# Shaping a nanobody against ribonuclease VapC

The starting design is a 117-residue nanobody that sets all three of its binding loops, the CDRs, against a largely helical face of ribonuclease VapC from candidate division NC10. All structures and binding effects here are predicted by computation, not measured.

Target sequence: MVIADTSLWIEYFKGGNEPARAALRTLIRTEQVVLVGVVLAELLQGCRSSEDADTILSNLSGLSYLETSFSTWKRAGEFSASLRRKGVTLPLSDLIIGALAIEHGYRVYTLDTHFKHIPGLKLYTPPYSPRAHKPISQA

Starting nanobody: QVQLAESGGGLVQPGGSLRLSCSASGGTQLFFEMGWYRQAPGKQRELVASIGVLFGESTNYADSVKGRFTISRDNVEKRVYLEMNNLKPEDTAVYYCNAVEVLGDYWGQGTQVTVSS

Co-folded model of the target and the binder:
């Protein structure tokens, strides 16, 4: 199972990064993606209208959903404090995503390299596919 | 069950113009993206233009049509349009409407566009 972060979902909806979109599409259509509350909240926070919010909710309602527990919030806070002592500051949203993935043995799919700072976190690396690789500049 | 219907194809001379229309009917699914693909004889289906509605309107065009084709949408009627100007013989293809949701894609039956002298 894979948790896609908010930035990955935004790229997916906007259509700008086709290799990343194709990888996420495959994970969704093979039931390997789980939605988490902080990602849903950030996607809705980015909406400019109730119509956009309805569209996001309609499209995400069929996904598996993972609740965030008290212990997850506690671990995210502890990650934040530990990383800050080492001179690393991450958004709390990223730390919650990382904490959920670690607790459940899931991977995080993200374009953000900052997730590498979270100890024990596994990242999802898309497999190479020549048919899924289509540079926009050649279209 | 969602169905997509294309219209506006036909025969036109080089340099001419056509406007394609696609409407969605049936179902209650909300699409985050709609677009047009084309397939010429002996070639693979390729993206022509797409329009996304989330996080600001965004459009994407194949390099071969940039500056000549314009995609637009009508949210109220769940329609997408492709305005094709300065048509060339290489634009000859079957044009397919596409609508996208997270769990699946929907396709029209296609409309023929032929650019010939």
């Amino acid at each position: 199972m894979v948790i896609a972060d908010t930035s990955l979902w935004i790229e997916y909806f906007k259509g700008g990064n086709e290799p990343a979109r194709a990888a996420l599409r495959t994970l969704i259509r093979t039931e390997q993606v789980v939605l988490v509350g902080v990602v849903l909240a950030e996607l809705l926070q980015g909406c400019r209208s109730s119509e956009d919010a309805d569209t996001i909710l309609s499209n995400l309602s069929g996904l598996s959903y993972l609740e965030t527990s008290f212990s997850t919030w506690k671990r995210a806070g502890e990650f934040s404090a530990s990383l800050r002592r080492k001179g690393v500051t991450l958004p709390l949203s990223d730390l919650i995503i990382g904490a959920l993935a670690i607790e459940h043995g899931y991977r995080v799919y993200t374009l953000d390299t900052h997730f590498k700072h979270i100890p024990g976190l596994k990242l999802y690396t898309p497999p190479y596919s020549p048919r899924a690789h289509k540079p926009i500049s050649q279209a | 069950q969602v169905q997509l219907a294309e219209s506006g194809g036909g025969l036109v001379q080089p340099g001419g113009s056509l406007r394609l229309s696609c409407s969605a009917s049936g179902g209650t699914q909300l699409f985050f993206e709609m677009g047009w693909y084309r397939q010429a004889p002996g070639k693979q289906r390729e993206l022509v233009a797409s329009i996304g509605v989330l996080f600001g309107e965004s459009t994407n065009y194949a390099d071969s049509v940039k500056g000549r084709f314009t995609i637009s949408r009508d949210n109220v009627e769940k329609r997408v349009y492709l305005e094709m100007n300065n048509l060339k013989p290489e634009d000859t293809a079957v044009y397919y409407c596409n609508a996208v949701e997270v769990l699946g894609d929907y396709w029209g039956q296609g409309t023929q566009v032929t650019v010939s002298s």

Numbering runs sequentially along each chain, without an antibody scheme, and every mutation is in the binder. The binder's Phe32, Leu54, Phe55 and Val102 gather around target Phe13, while its Glu33 and Asp105 form salt bridges with target Arg21 and Arg29, respectively.

## CDR2 and the surface around target Phe13

Problem 1. Binder Phe55 nestles among target Ile10, Phe13, Lys14, Leu43, Gly46 and Ile56. If F55R were made, would predicted binding suffer?

Solution. Yes, severely, and the nanobody can no longer be placed reliably. Arginine probably fares badly because it brings a charge into a mostly hydrophobic pocket.

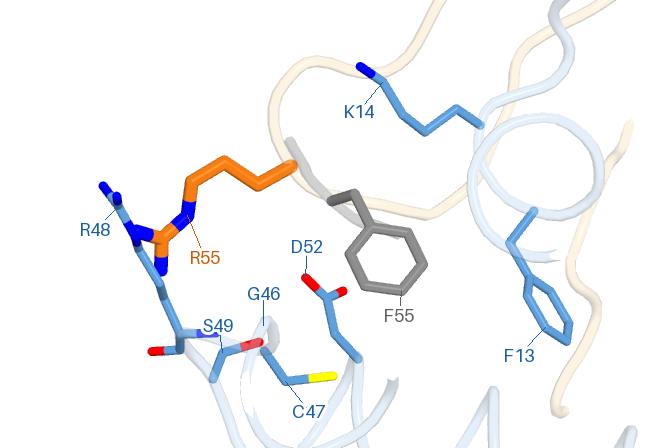
F55R near target Phe13, Lys14 and Asp52, with the old side chain gray, the new one orange and target residues blue. These views use one predicted model apiece and draw its polar contacts as dashes; some don't hold up in repeat predictions, and the text doesn't count them.

Problem 2. Binder Leu30 rests on target Asp54, Thr55 and Ser58. The binder's Phe55 fills its pocket, and its Ser58 hydrogen-bonds to the backbone of target Lys14. Would you keep L30M+F55L+S58K or drop it?

Solution. Drop it; predicted binding suffers. Binder Met30 preserves the old contacts and Lys58 lies against target Gly15 and Gly16, but binder Leu55 only grazes the pocket. Losing the ring is a plausible cause, though not an isolated one.

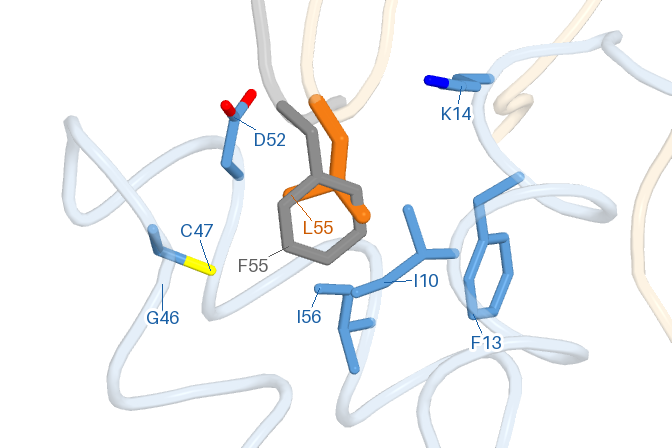
F55L among target Ile10, Phe13, Lys14 and Ile56.

Problem 3. Binder Val102 sits against target Trp9, Phe13, Ile28 and Asn59, while binder Phe55 and Ser58 hold the pocket and target Lys14. Does F55M+S58D+V102Q make a weaker binder?

Solution. Yes, far weaker in the prediction, with no dependable bound arrangement. Disturbing two hydrophobic contacts at once may be too much.

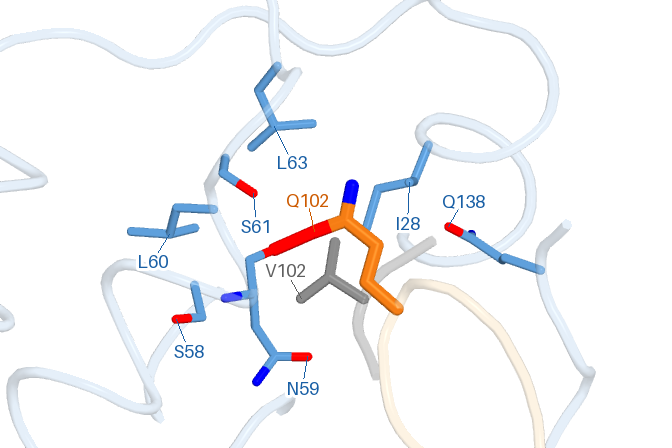
V102Q near target Ile28, Asn59 and Leu63.

Problem 4. Binder Gly52 has no lasting contact with the target. Assess whether G52N is likely to gain or lose affinity.

Solution. It is expected to gain. The asparagine hydrogen-bonds to the backbone of target Phe13 and leans on target Lys14, apparently using space that glycine leaves empty. This becomes the best design so far.

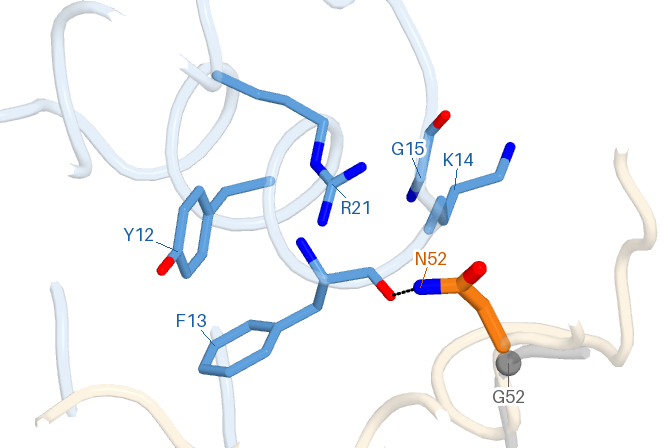
G52N beside target Phe13, Lys14 and Gly15.

## The three loops along the target's helices

Problem 5. Binder Phe31 brushes target Thr55, binder Asn98 hydrogen-bonds to target Lys134, and binder Val102 occupies its hydrophobic patch. Tighter or looser binding after F31I+N98S+V102D?

Solution. Much looser, as modelled. The binder's Ile31 and Ser98 make no stable contacts, and its Asp102 keeps only a backbone hydrogen bond to target Asn59. A carboxylate probably suits that greasy patch poorly, although the other mutations may contribute.

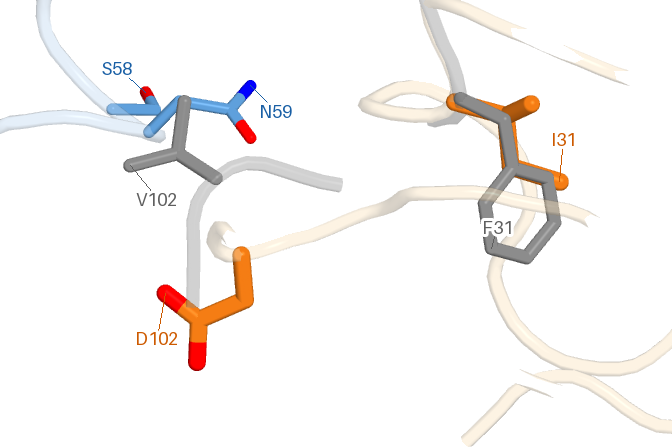
V102D and F31I near target Ser58 and Asn59, with the old binder laid onto the new pose.

Problem 6. Binder Leu54 lies against target Phe13, Asp52, Thr55 and Ile56. Binder Glu33 pairs with target Arg21 and Lys134, and binder Asn98 bonds to the same lysine. If E33D+L54H+N98I were made, would binding suffer?

Solution. Yes, predicted binding falls sharply. The nanobody shifts, its His54 merely skims the target, and its Asp33 and Ile98 both miss target Lys134. Lost packing and lost polar bonds probably add up.

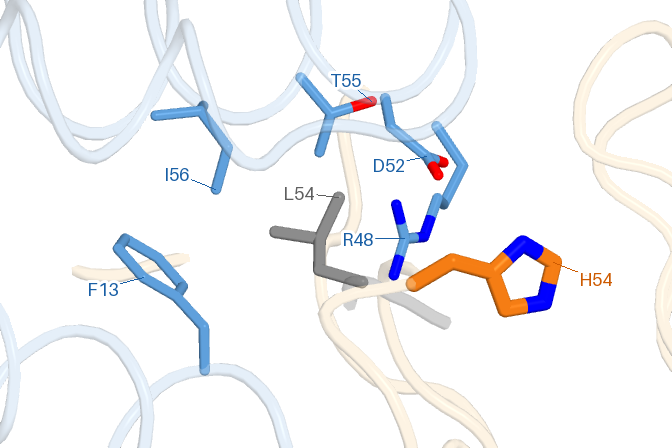
L54H near target Phe13, Arg48, Asp52 and Ile56.

Problem 7. Binder Leu30 rests on the helix carrying target Thr55, which binder Phe31 brushes, and binder Phe32 meets target Tyr12 and Phe13. Would you keep L30N+F31I+F32N or drop it?

Solution. Drop it; computed binding is far poorer, and no trustworthy placement emerges. The two asparagines likely strip CDR1 of too much hydrophobic surface.

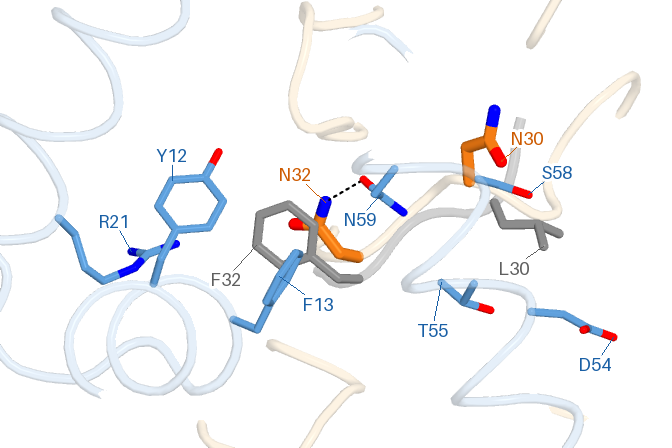
L30N and F32N near target Tyr12, Phe13, Thr55 and Asn59.

Problem 8. Binder Val102 touches target Trp9, Phe13, Ile28 and Asn59. Does V102T weaken the binder?

Solution. No, predicted binding is about unchanged, and valine stays. Threonine gives up target Trp9 and Ile28 but adds hydrogen bonds involving target Arg29 and Asn59. Its valine-like shape probably lets it trade packing for polar contacts evenly.

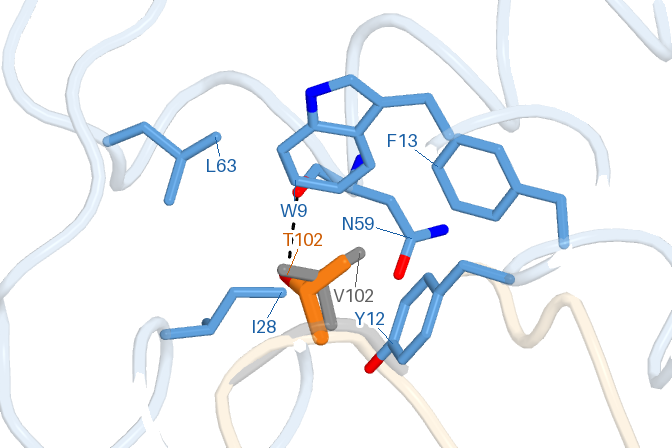
V102T among target Trp9, Phe13, Ile28 and Asn59.

Problem 9. Binder Phe32 meets target Tyr12 and Phe13, binder Val100 grazes target Lys134, and binder Leu103 covers target Gly62. Is F32L+V100L+L103H likely to gain or lose affinity?

Solution. It is predicted to lose a great deal. The complex is too uncertain for contacts to explain why, though the missing ring at binder position 32 is a suspect.

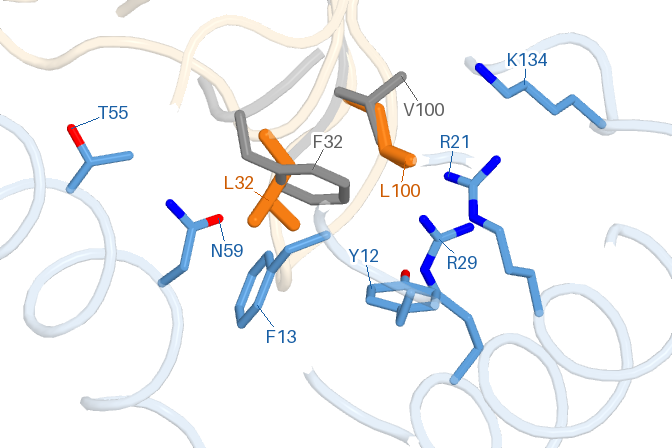
F32L and V100L near target Tyr12, Phe13 and Lys134, with the variant laid onto the earlier design's pose.

## The pocket's rim and the target's basic residues

Problem 10. Binder Phe55 fills its pocket, and binder Ser58 bonds to the backbone of target Lys14. In the best design so far, binder Asp105 only grazes target Arg29, Lys134 and Pro135. Tighter or looser after F55Y+S58N+D105E?

Solution. Tighter, by prediction, and all three mutations carry forward. Binder Tyr55 keeps the ring's contacts and adds a hydrogen bond to the backbone of target Leu43. The binder's longer Glu105 forms salt bridges with target Arg29 and Lys134, while its Asn58 just brushes target Lys14. Either gain could explain the result.

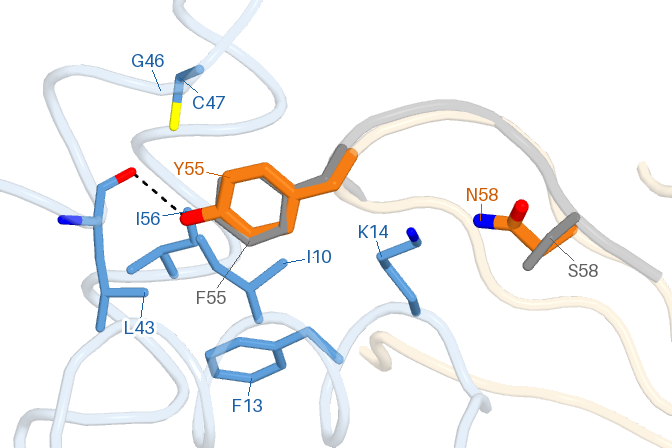
F55Y and S58N near target Phe13, Lys14 and Leu43.

Problem 11. Binder Asn52 bonds to the backbone of target Phe13, while binder Phe31 and Asn58 lightly touch target Thr55 and Lys14, respectively. If F31W+N52L+N58G were made, would binding suffer?

Solution. Yes, modelled binding weakens. Binder Leu52 lies on target Lys14 and Gly15 without the hydrogen bond, which may account for the loss. The binder's Trp31 adds no contact, and its Gly58 has no steady partner.

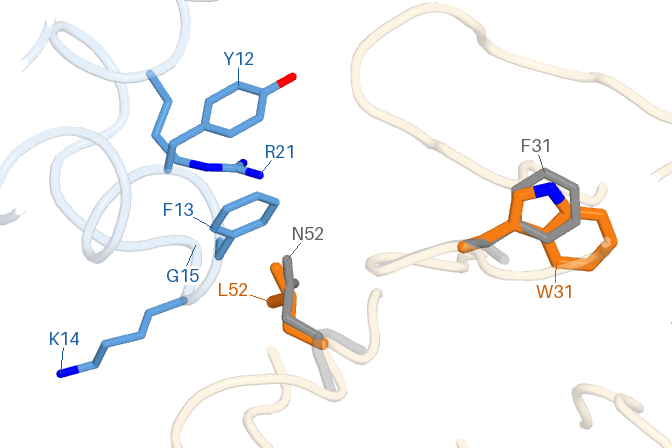
N52L and F31W, with target Phe13, Lys14 and Gly15.

Problem 12. Binder Leu30 rests on target Asp54, Thr55 and Ser58, binder Asn52 engages target Phe13 and Lys14, and binder Glu101 grazes target Asn59. Would you keep L30H+N52Y+E101Q or drop it?

Solution. Keep it; predicted binding improves, making this the best design so far. Binder Tyr52 spreads over target Lys14, Gly15 and Arg21 and hydrogen-bonds to that arginine. The binder's His30 loses only target Asp54, and its Gln101 remains peripheral. Tyrosine's broader reach may help, but this step does not isolate it.

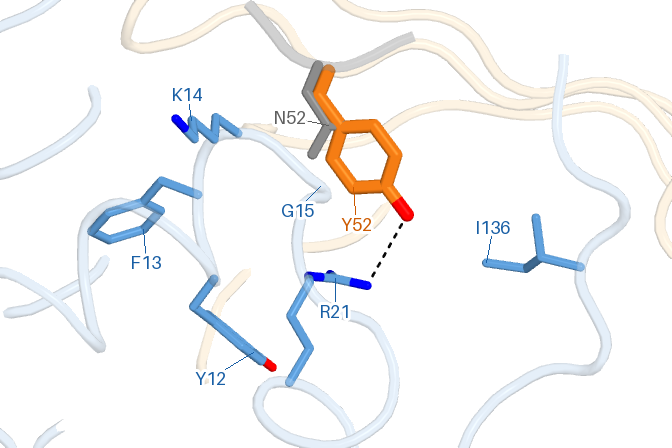
N52Y beside target Lys14, Gly15 and Arg21.

Problem 13. Binder Gln101 scarcely reaches target Asn59. Does Q101R make a weaker binder?

Solution. No, computed binding is about the same, so glutamine stays. Arginine makes the same glancing contact, suggesting that charge matters little here.

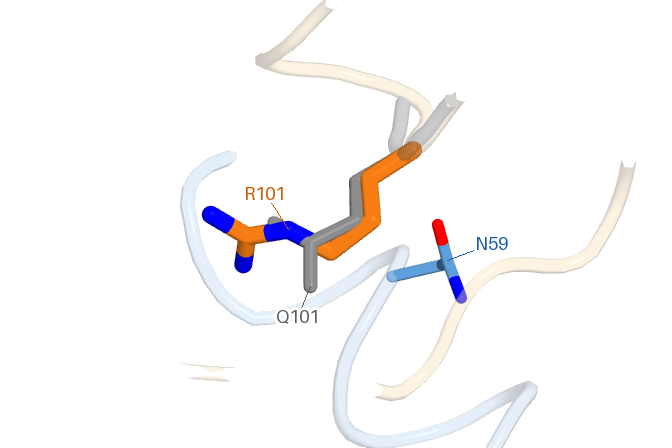
Q101R beside target Asn59.

## The hydrophobic centre and target Lys134

Problem 14. Binder Phe32 meets target Tyr12 and Phe13, binder Tyr55 fills the pocket, and binder Glu105 pairs with target Arg29 and Lys134. Assess whether F32H+Y55L+E105Y gains or loses affinity.

Solution. A large loss is expected. The nanobody shifts, and although its His32 keeps both aromatic partners, its Leu55 holds only target Ile10 and its Tyr105 forms no salt bridges. An underfilled pocket and lost charge pairing probably both count.

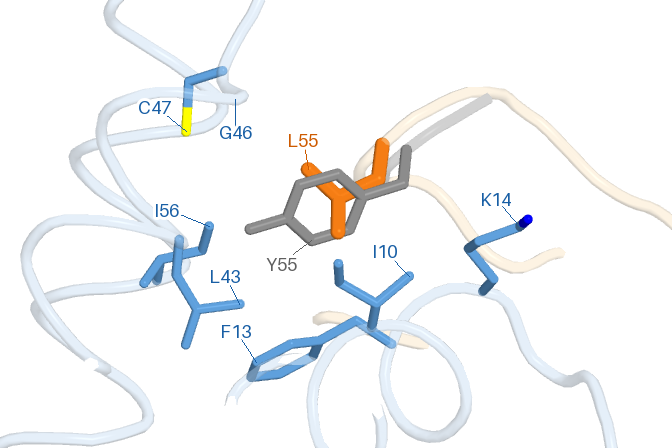
Y55L among target Ile10, Phe13, Leu43 and Ile56.

Problem 15. Binder Leu54 contacts target Phe13, Asp52, Thr55 and Ile56, binder Phe31 brushes that threonine, and binder Asn98 bonds to target Lys134. Tighter or looser after F31H+L54R+N98E?

Solution. Far looser in the prediction. Binder Arg54 gains a salt bridge to target Asp52 and a hydrogen bond to target Thr55, but leaves target Phe13 and Ile56. The binder's Glu98 loses the bond to target Lys134, and its Glu105 releases target Arg29. The new polar contacts apparently cannot repay these losses.

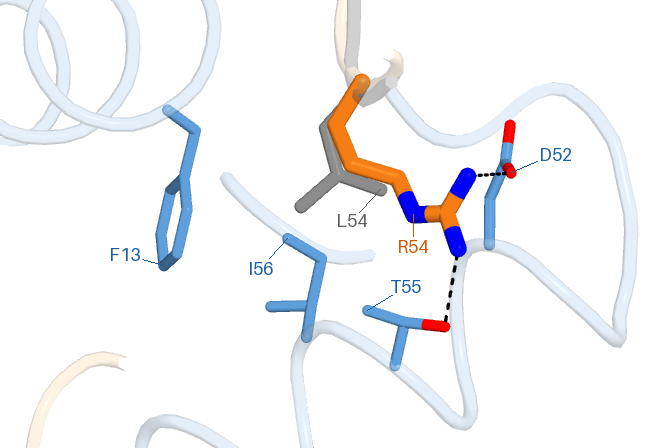
L54R near target Phe13, Asp52, Thr55 and Ile56.

Problem 16. Binder Phe31, Leu54 and Asn98 start from those same contacts. If F31M+L54I+N98V were made, would binding suffer?

Solution. Yes, predicted binding declines. Binder Ile54 retains only target Thr55 and Ile56, and target Lys134 loses its bonds to binder positions 33, 98 and 105. Isoleucine's different branching, the broken polar network, or both may be responsible.

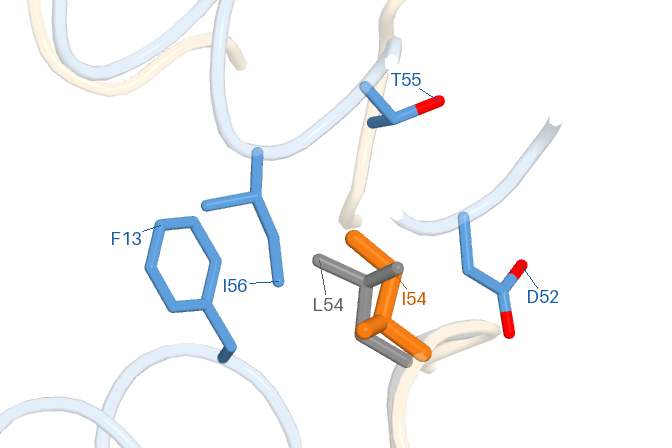
L54I near target Phe13, Asp52, Thr55 and Ile56.

## The whole interface

The best design overall comes from step 12. It carries L30H+G52Y+F55Y+S58N+E101Q+D105E relative to the start and is predicted to bind far better, with a confidently modelled interface.

Final sequence: QVQLAESGGGLVQPGGSLRLSCSASGGTQHFFEMGWYRQAPGKQRELVASIYVLYGENTNYADSVKGRFTISRDNVEKRVYLEMNNLKPEDTAVYYCNAVQVLGEYWGQGTQVTVSS

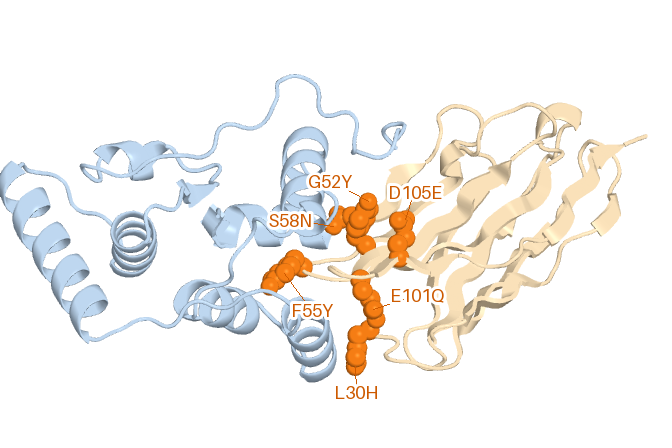
The final complex, with the target pale blue, the binder pale orange and side chains that differ from the start as orange spheres.

The predictions favor a hydrophobic core around target Phe13. On the binder, that means an aromatic ring at 55, leucine at 54, phenylalanine at 32, and a small branched residue, valine or threonine, at 102. Around this core they favor a hydrogen-bonding side chain at binder position 52, with binder Glu33, Asn98 and Glu105 engaging the target's Arg21, Arg29 and Lys134. Binder position 101 appears tolerant.

They disfavor arginine at binder position 55 most directly. Combined mutations also argue, less conclusively, against aliphatic residues at 55, charge at 54 or 102, replacing Phe32, and breaking the network around target Lys134. New polar contacts look most useful when they leave the central packing intact.